# A nanobody against the Pol polyprotein of transposon TNT 1-94

The starting design is a 124-residue nanobody (VHH) modelled against the retrovirus-related Pol polyprotein from transposon TNT 1-94 of flowering plants (Mesangiospermae). The target sequence may be a single domain of that protein. A structure prediction model supplies every structure and binding outcome here, and none has been measured.

Target: MKVKYQGNTRVKRAQLQALRKEFEILQMKHGESVSDYFARTLTFVNKLKANGEDKGNTGVVEKILRSMTPKFNYIVCSIEESKDTSTMTIDELQSNLLVHEQRMGPDSEEEQALKVSTG

Starting design: QVQLQESGGGLEQAGDSLRLSCAASGLTSNTLVDGWFRQAPGKEREFVAYITIRRGSMYYTNSVKGRFTISRDNAKNTVYLQMNSLKPEDTAVYYCARIVKTKKGSSWVLIDYWGQGTQVTVSS

In silico complex, binder last:
């Protein structure tokens, strides 16, 4: 009884510590889409929560922002300049990043030209 | 809506300097960041430099650090890219961009505005 409870406690702490390390090193991969990056990140967030550690909305938002590839530095800096990260939801963050990602894509020049001509 | 217009591109020799300008018109409140991007033929558009509006902090891609300088003239609503020690690898169409924060319903959204681009060609 006593040894089993100690073993379970040690296993849970080891699992949580491993998850923390994996979350700490998690970064957006070169060429990875925003959707895939969020899916991977939220998988780890959910695993941490199931093991007793809730990073919270702001903690996840900040982790996502600091671990994006340099391709997104411009939008990341803009979000940080807004000073809204403490109130921004994960869904709002994803939506903003998806819009920026679309504008960086192969047809961004054509869309910009249309907007300039109509503006 | 914000309209962005680049100017100052051209043909230069390696080692020369060139200054790009990006004049912005339209609603400019809640501008967060101004930036420059470039796109060479057959390549993805890449970040070059940005400047934050509130703090004036400047950031550069590694290949241009020490050679390019971004700056902003608030009175003219214009952002500049001073390009020194030009290299053939700098050949590209250069785009200015601006991110504006706006409220849509109860949420905040960020809107990217882009210029049409100006060609910079650097011969060896």
């Amino acid at each position: 009884m006593k040894v089993k409870y100690q073993g379970n406690t040690r296993v849970k702490r080891a699992q949580l510590q491993a998850l923390r390390k994996e979350f700490e090193i998690l970064q957006m991969k070169h060429g990875e889409s925003v959707s895939d990056y969020f899916a991977r990140t939220l998988t780890f967030v959910n695993k941490l929560k199931a093991n007793g550690e809730d990073k919270g909305n702001t903690g996840v938002v900040e982790k996502i922002l600091r671990s994006m590839t340099p391709k997104f530095n411009y939008i990341v800096c803009s979000i940080e300049e807004s000073k809204d990260t403490s109130t921004m939801t994960i869904d709002e963050l994803q939506s903003n990043l998806l819009v920026h990602e679309q504008r960086m894509g192969p047809d961004s020049e054509e869309e910009q030209a249309l907007k300039v001509s109509t503006g | 809506q914000v309209q962005l217009q680049e100017s100052g591109g051209g043909l230069e020799q390696a080692g020369d300097s060139l200054r790009l300008s990006c004049a912005a018109s339209g609603l400019t409140s809640n501008t967060l960041v101004d930036g420059w991007f470039r796109q060479a033929p057959g390549k993805e558009r890449e970040f070059v430099a940005y400047i934050t509006i509130r703090r004036g902090s400047m950031y550069y891609t590694n290949s241009v650090k020490g050679r390019f300088t971004i700056s902003r003239d608030n009175a003219k609503n214009t952002v500049y890219l001073q390009m020194n020690s030009l290299k053939p690898e700098d050949t590209a169409v250069y785009y200015c961009a601006r991110i504006v924060k706006t409220k849509k319903g109860s949420s905040w959204v960020l809107i990217d505005y882009w210029g049409q681009g100006t060609q910079v060609t650097v011969s060896s």

Residues are numbered sequentially along each chain, without an antibody numbering scheme.

The nanobody lies across a mostly helical surface. Binder L32 and V33 in CDR1, with Y50 and T52 in CDR2, cover the target helix running through Y74, C77, S78 and E81, while framework F37 touches target Y74 and M104. From CDR3, I99 and L110 rest on the same helix, K101 forms a salt bridge with target D84, and D112 hydrogen bonds to target H100. Binder R54 and R55 sit near the similarly charged target K83.

Each design is built on the incumbent, the best design so far, and compared with it. Swap positions always refer to the binder.

## The end of CDR3 and the edge of CDR2

The first design swaps Y to F at position 113. For binding to the target, the change is predicted to be neutral. Neither ring makes a steady contact, so the lost hydroxyl has no evident job at the interface. The pose shifts and binder D112 gains a salt bridge with target R103, without a net benefit. The starting design remains the incumbent.

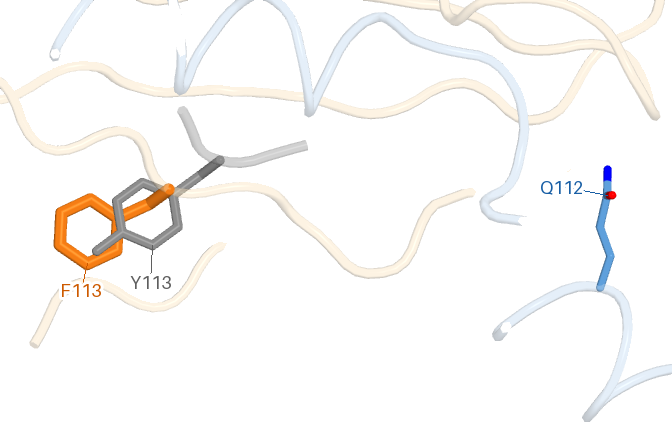
Y to F at position 113 near target Q112, with the old side chain gray, the new one orange and target residues blue, as in all the close-ups. Here and below, any dashes link polar atoms that lie close in one sampled model; the text goes by what most predictions agree on, which may be fewer bonds.

With D to Y at position 112, the modelled interface is about as good as the incumbent's. Tyrosine keeps a hydrogen bond to target H100 and adds packing against Y74, I75, V99 and H100. The site evidently has room for a large ring, but the extra contact brings no advantage, and D112 stays.

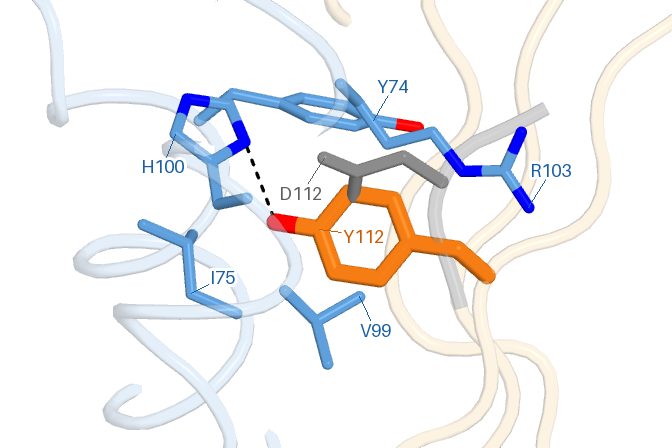
D to Y at position 112, with target Y74, I75, V99, H100 and R103.

The predicted affinity conferred by R to K at position 55 roughly equals the incumbent's. Arginine sits close to target K83, whereas lysine has no steady contact at all. Any repulsion between the two positive charges therefore seems minor, and the swap is not kept.

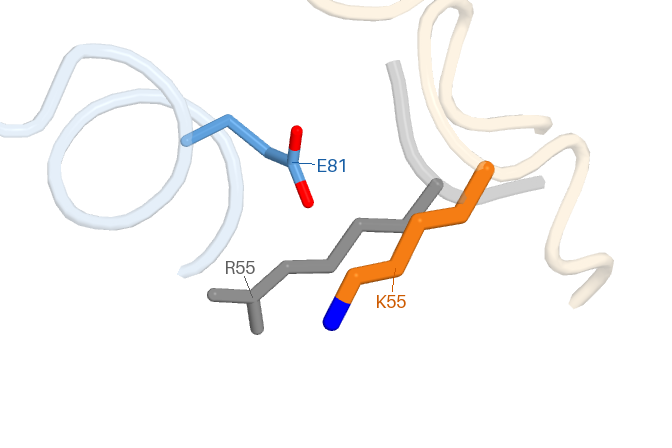
R to K at position 55, with target E81.

## CDR3 along target I79, D84 and N96

Swapping L to M at position 110 is neutral for predicted binding. Leucine packs against target I75 and I79, while the longer, more flexible methionine keeps I79 and trades I75 for S78 and N96. This looks like an even exchange between two hydrophobic side chains, and L110 stays.

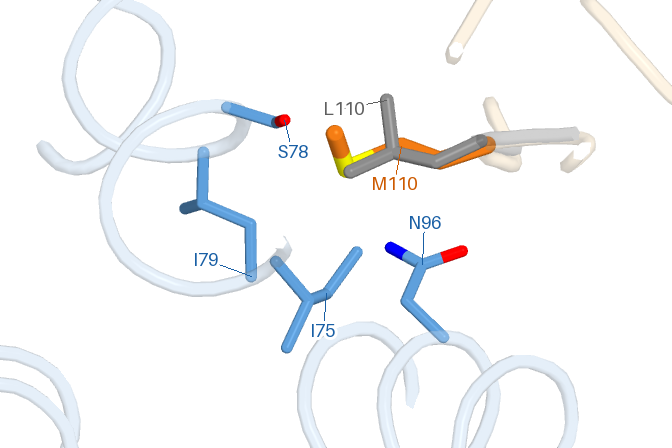
L to M at position 110, with target I75, S78, I79 and N96.

For W to I at position 108, the modelled interface is likely better than the incumbent's. The bulky tryptophan only grazes target D84 and N96. Isoleucine packs against D84, and nearby binder L110 gains contact with N96. A compact side chain may let this stretch of CDR3 settle closer to the target. The design with I108 becomes the incumbent.

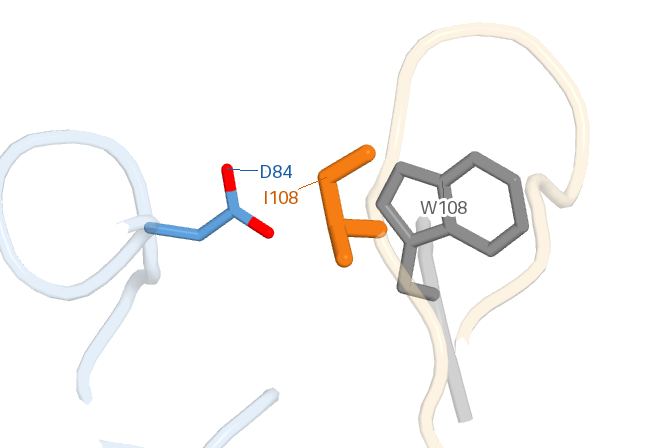
W to I at position 108, with target D84.

## CDR3 and CDR1 around target Y74 and S78

The next design combines I to Y at position 99, K to Y at position 101, I to E at position 108 and D to F at position 112. Its predicted affinity trails the incumbent's. The model cannot place it reliably, so only the old contacts offer clues.

In the incumbent, binder I99 fits against target Y74, I75 and S78, and D112 bonds to H100. Binder K101 hydrogen bonds to the backbone of target S82 and pairs with D84, which I108 also touches. Removing that positive charge while bringing a glutamate toward D84 is plausibly unfavorable, though no single swap can be blamed. All four are dropped.

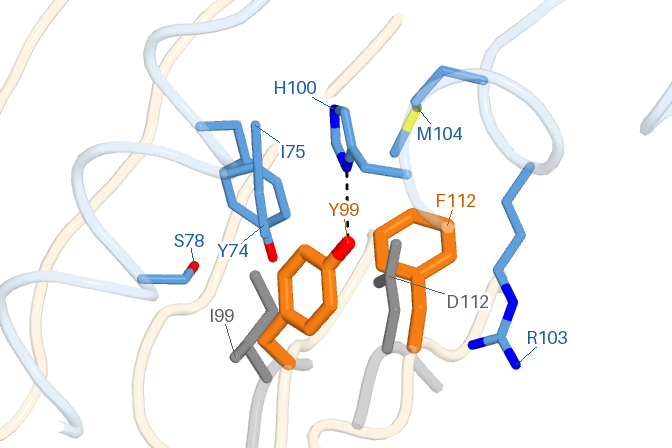
I to Y at position 99 and D to F at position 112, with target Y74, I75, S78, H100, R103 and M104.

Another design swaps L to M at position 32, A to N at position 97 and R to Y at position 98. The set is predicted to be strongly detrimental to binding, and it yields no trustworthy pose. In the incumbent, binder L32 lies on target S78 and S82. Binder A97 and R98 both make backbone hydrogen bonds to target Y74, and A97 packs against it too. A larger residue at 97 or a ring at 98 could distort that close approach, but the effects cannot be separated. The incumbent stands.

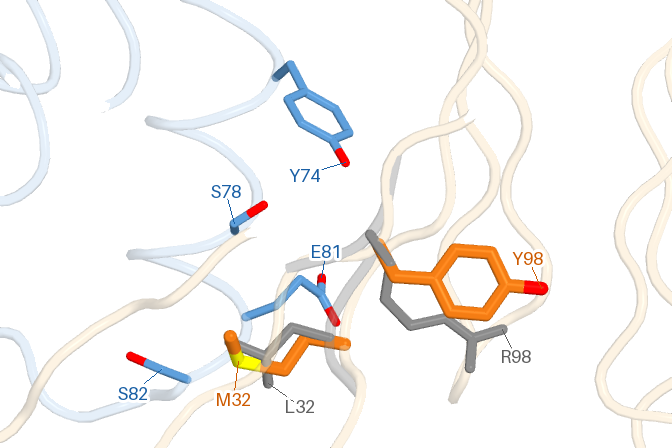
L to M at position 32 and R to Y at position 98, laid onto the earlier design's pose, with target Y74, S78, E81 and S82.

## Target H100, I79 and E81

With D to G at position 112, the predicted interface is about level with the incumbent's. Glycine gives up the hydrogen bond to target H100, and binder W114 loses its packing on target R103. Elsewhere, binder R55 gains a salt bridge with target E81, I108 a backbone hydrogen bond to N96, and L110 contact with I75. The H100 bond appears dispensable, or at least easily offset. The swap is not carried forward.

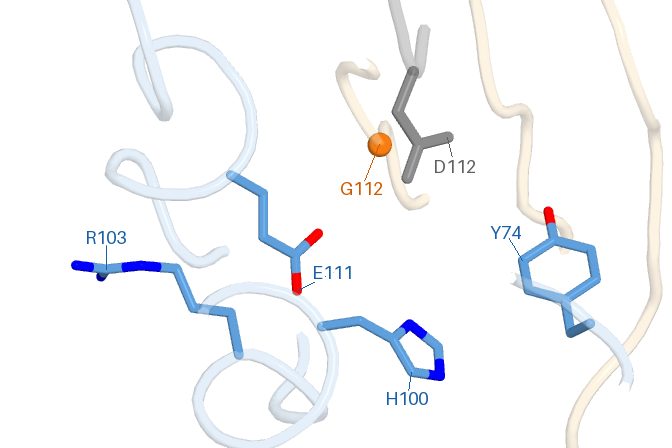
D to G at position 112, with target Y74, H100, R103 and E111.

The expected affinity with L to F at position 110 is close to the incumbent's. Phenylalanine keeps leucine's contacts with target I79 and N96, including the backbone hydrogen bond, and spreads onto I75, S82 and M88. Binder I108 also gains a backbone bond to target N96. However, binder R54 loses a salt bridge with target E81, and K101 loses its bond to the S82 backbone. The gains and losses may cancel, and leucine stays.

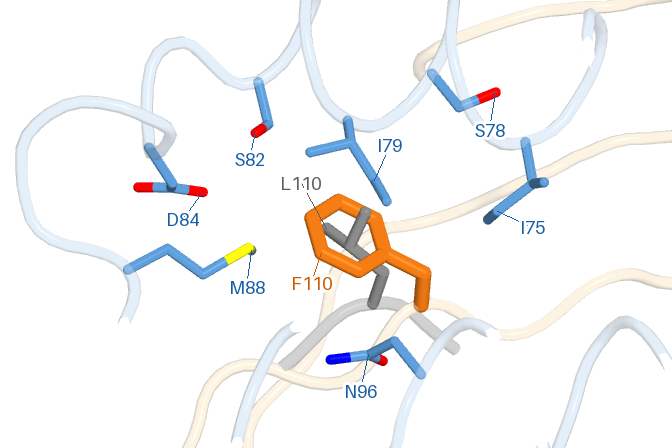
L to F at position 110, with target I75, S78, I79, S82, D84, M88 and N96.

For modelled binding, T to R at position 52 makes little difference. Threonine simply packs against target E81, while arginine adds a salt bridge to it and reaches C77. Binder Y50 meanwhile loses contact with target N73. An exposed salt bridge competes with water and often yields little, which may be the case here. The incumbent keeps T52.

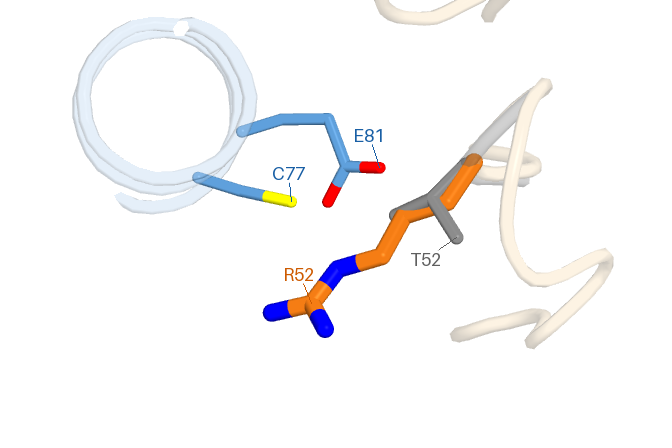
T to R at position 52, with target C77 and E81.

## Across the interface, from target K83 to M104

Three swaps come together next: R to L at position 54, I to L at position 99 and I to L at position 108. The predicted interface is likely worse than the incumbent's, and its pose is too uncertain to read. Leucine cannot replace the salt bridge from binder R54 to target E81, although it removes a positive charge near K83. The other two swaps move a side-chain branch, which could alter how position 99 fits target Y74, I75 and S78, or how 108 meets D84. The cause is unresolved, and none is kept.

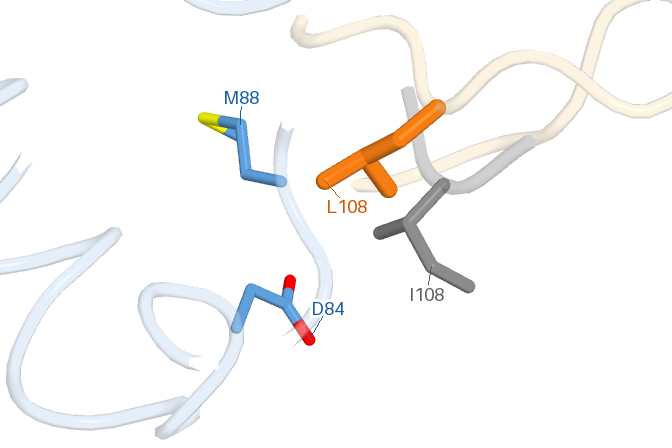
I to L at position 108, with target D84 and M88.

The predicted affinity conferred by D to L at position 112 exceeds the incumbent's. Leucine abandons the bond to target H100 and packs against Y74, R103 and M104. Binder V33 and G35 gain backbone hydrogen bonds to target Y74, and R54 bonds to the backbone of E81. Three contacts go: the binder R98 bond to target Y74, the S107 bond to E92, and W114's packing on R103.

Since glycine and tyrosine are both neutral here, neither shedding the charge nor adding bulk explains the gain. More likely, leucine's shape suits the nonpolar surface formed by target Y74, M104 and the stem of R103. L112 joins I108 in the new incumbent.

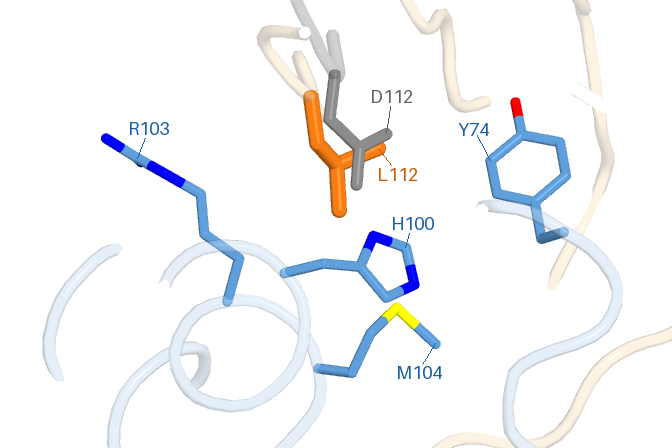
D to L at position 112, with target Y74, H100, R103 and M104.

## The loops facing target S78 to D84

The next design carries L to D at position 32, I to L at position 99, S to M at position 106 and I to V at position 108. Together they are highly detrimental to predicted binding, with no dependable pose. Binder L32 packs on target S78, E81 and S82 in the incumbent, so aspartate would put a negative charge beside E81. The swaps also alter binder I99, which lies on target Y74, I75 and S78, and shorten I108, which lies on D84 and M88. Binder S106 only brushes target E92. Charge repulsion and poorer packing are both possible causes, and the set is discarded.

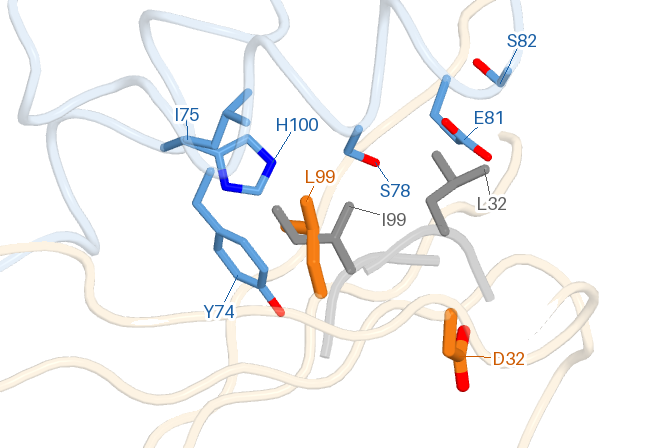
I to L at position 99 and L to D at position 32, with target Y74, I75, S78, E81, S82 and H100.

Another combination swaps L to I at position 32, R to D at position 55, K to R at position 101 and L to Y at position 110. Its modelled interface is likely better than the incumbent's. Binder Y110 keeps leucine's contacts with target I75, S78, I79 and N96, extends to S82 and M88, and hydrogen bonds to S82 and D84. Binder R101 preserves the salt bridge to target D84 and adds packing against it.

There are apparent costs. Binder I32 keeps target S78 and E81 but loses S82, and D55 trades a backbone bond to E81 for a like charge beside it. Binder R54 loses its bond to target E81 and its packing on K83. Because phenylalanine alone at 110 is neutral, tyrosine's hydroxyl is an appealing explanation, but no design isolates it. All four swaps pass into the new incumbent.

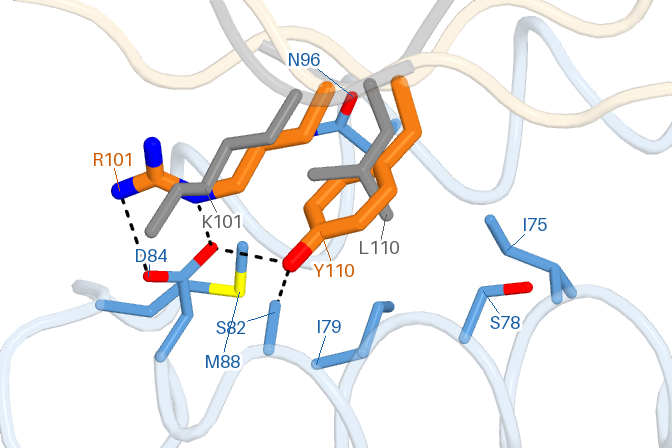
L to Y at position 110 and K to R at position 101, with target I75, S78, I79, S82, D84, M88 and N96.

Within CDR2, a design swaps T to Y at position 52, I to S at position 53 and D to R at position 55. Its predicted affinity surpasses the incumbent's. Binder Y52 extends threonine's contact with target E81 to C77, while position 53 has no steady contact before or after. The restored R55 packs on target E81 and replaces a like-charge pairing with a salt bridge. Binder R54 no longer sits by target K83, and V33 loses its bond to Y74 and its contact with S78. Better charge matching and broader packing may both contribute. The three swaps are kept together.

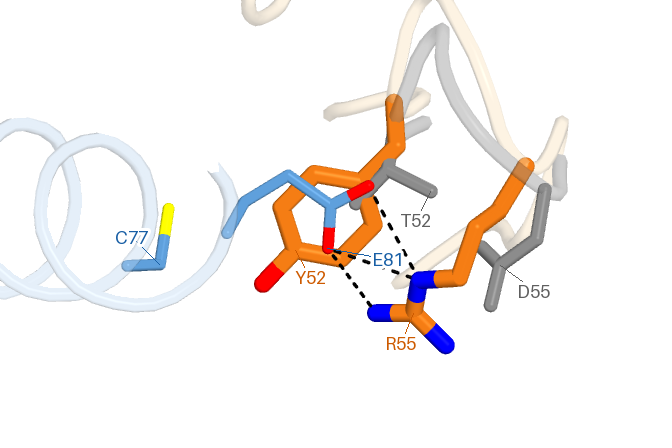
T to Y at position 52 and D to R at position 55, with target C77 and E81.

## The complete interface

This last design is the best overall. It is predicted to bind far better than the start, with a confidently modelled interface. It differs from the starting nanobody at I32, Y52, S53, R101, I108, Y110 and L112, with position 55 back at arginine.

Final design: QVQLQESGGGLEQAGDSLRLSCAASGLTSNTIVDGWFRQAPGKEREFVAYIYSRRGSMYYTNSVKGRFTISRDNAKNTVYLQMNSLKPEDTAVYYCARIVRTKKGSSIVYILYWGQGTQVTVSS

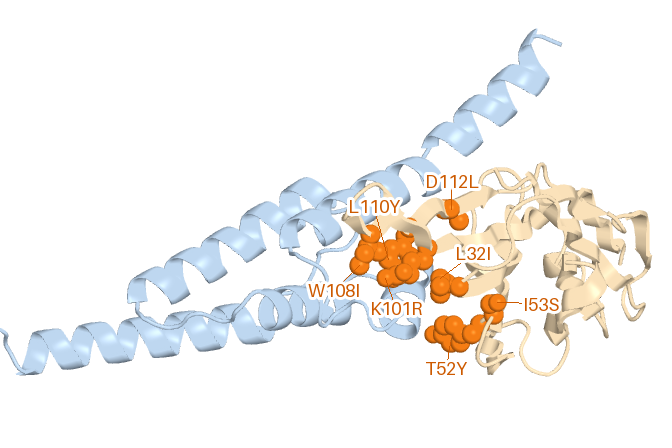
The whole final complex, with the target pale blue, the binder pale orange and the side chains that differ from the start as orange spheres.

## What this target wants from a binder

The predictions favor a binder that closely surrounds target Y74. Binder V33, F37, Y50, A97, I99 and L112 pack against it, and the backbones of G35 and A97 hydrogen bond to it. Framework F37 and W114 also cover target M104. The clearest side-chain preferences are isoleucine over tryptophan at binder position 108 and leucine at 112, each of which improves predicted binding on its own.

Support for the other choices comes from combined swaps. The best model has an aliphatic residue at binder position 32 and a tyrosine at 52 against the target helix around E81. Another tyrosine, at 110, packs across target I75, I79 and M88 while bonding to S82 and D84. Arginines at binder positions 55 and 101 answer target E81 and D84.

The predictions argue for leaving binder A97, R98 and I99 alone and for avoiding acidic residues at 32 and 108, although these changes lose only in combination. More contact is not enough by itself: a ring at 112, phenylalanine at 110 and a salt bridge from 52 each leave predicted binding about where it was.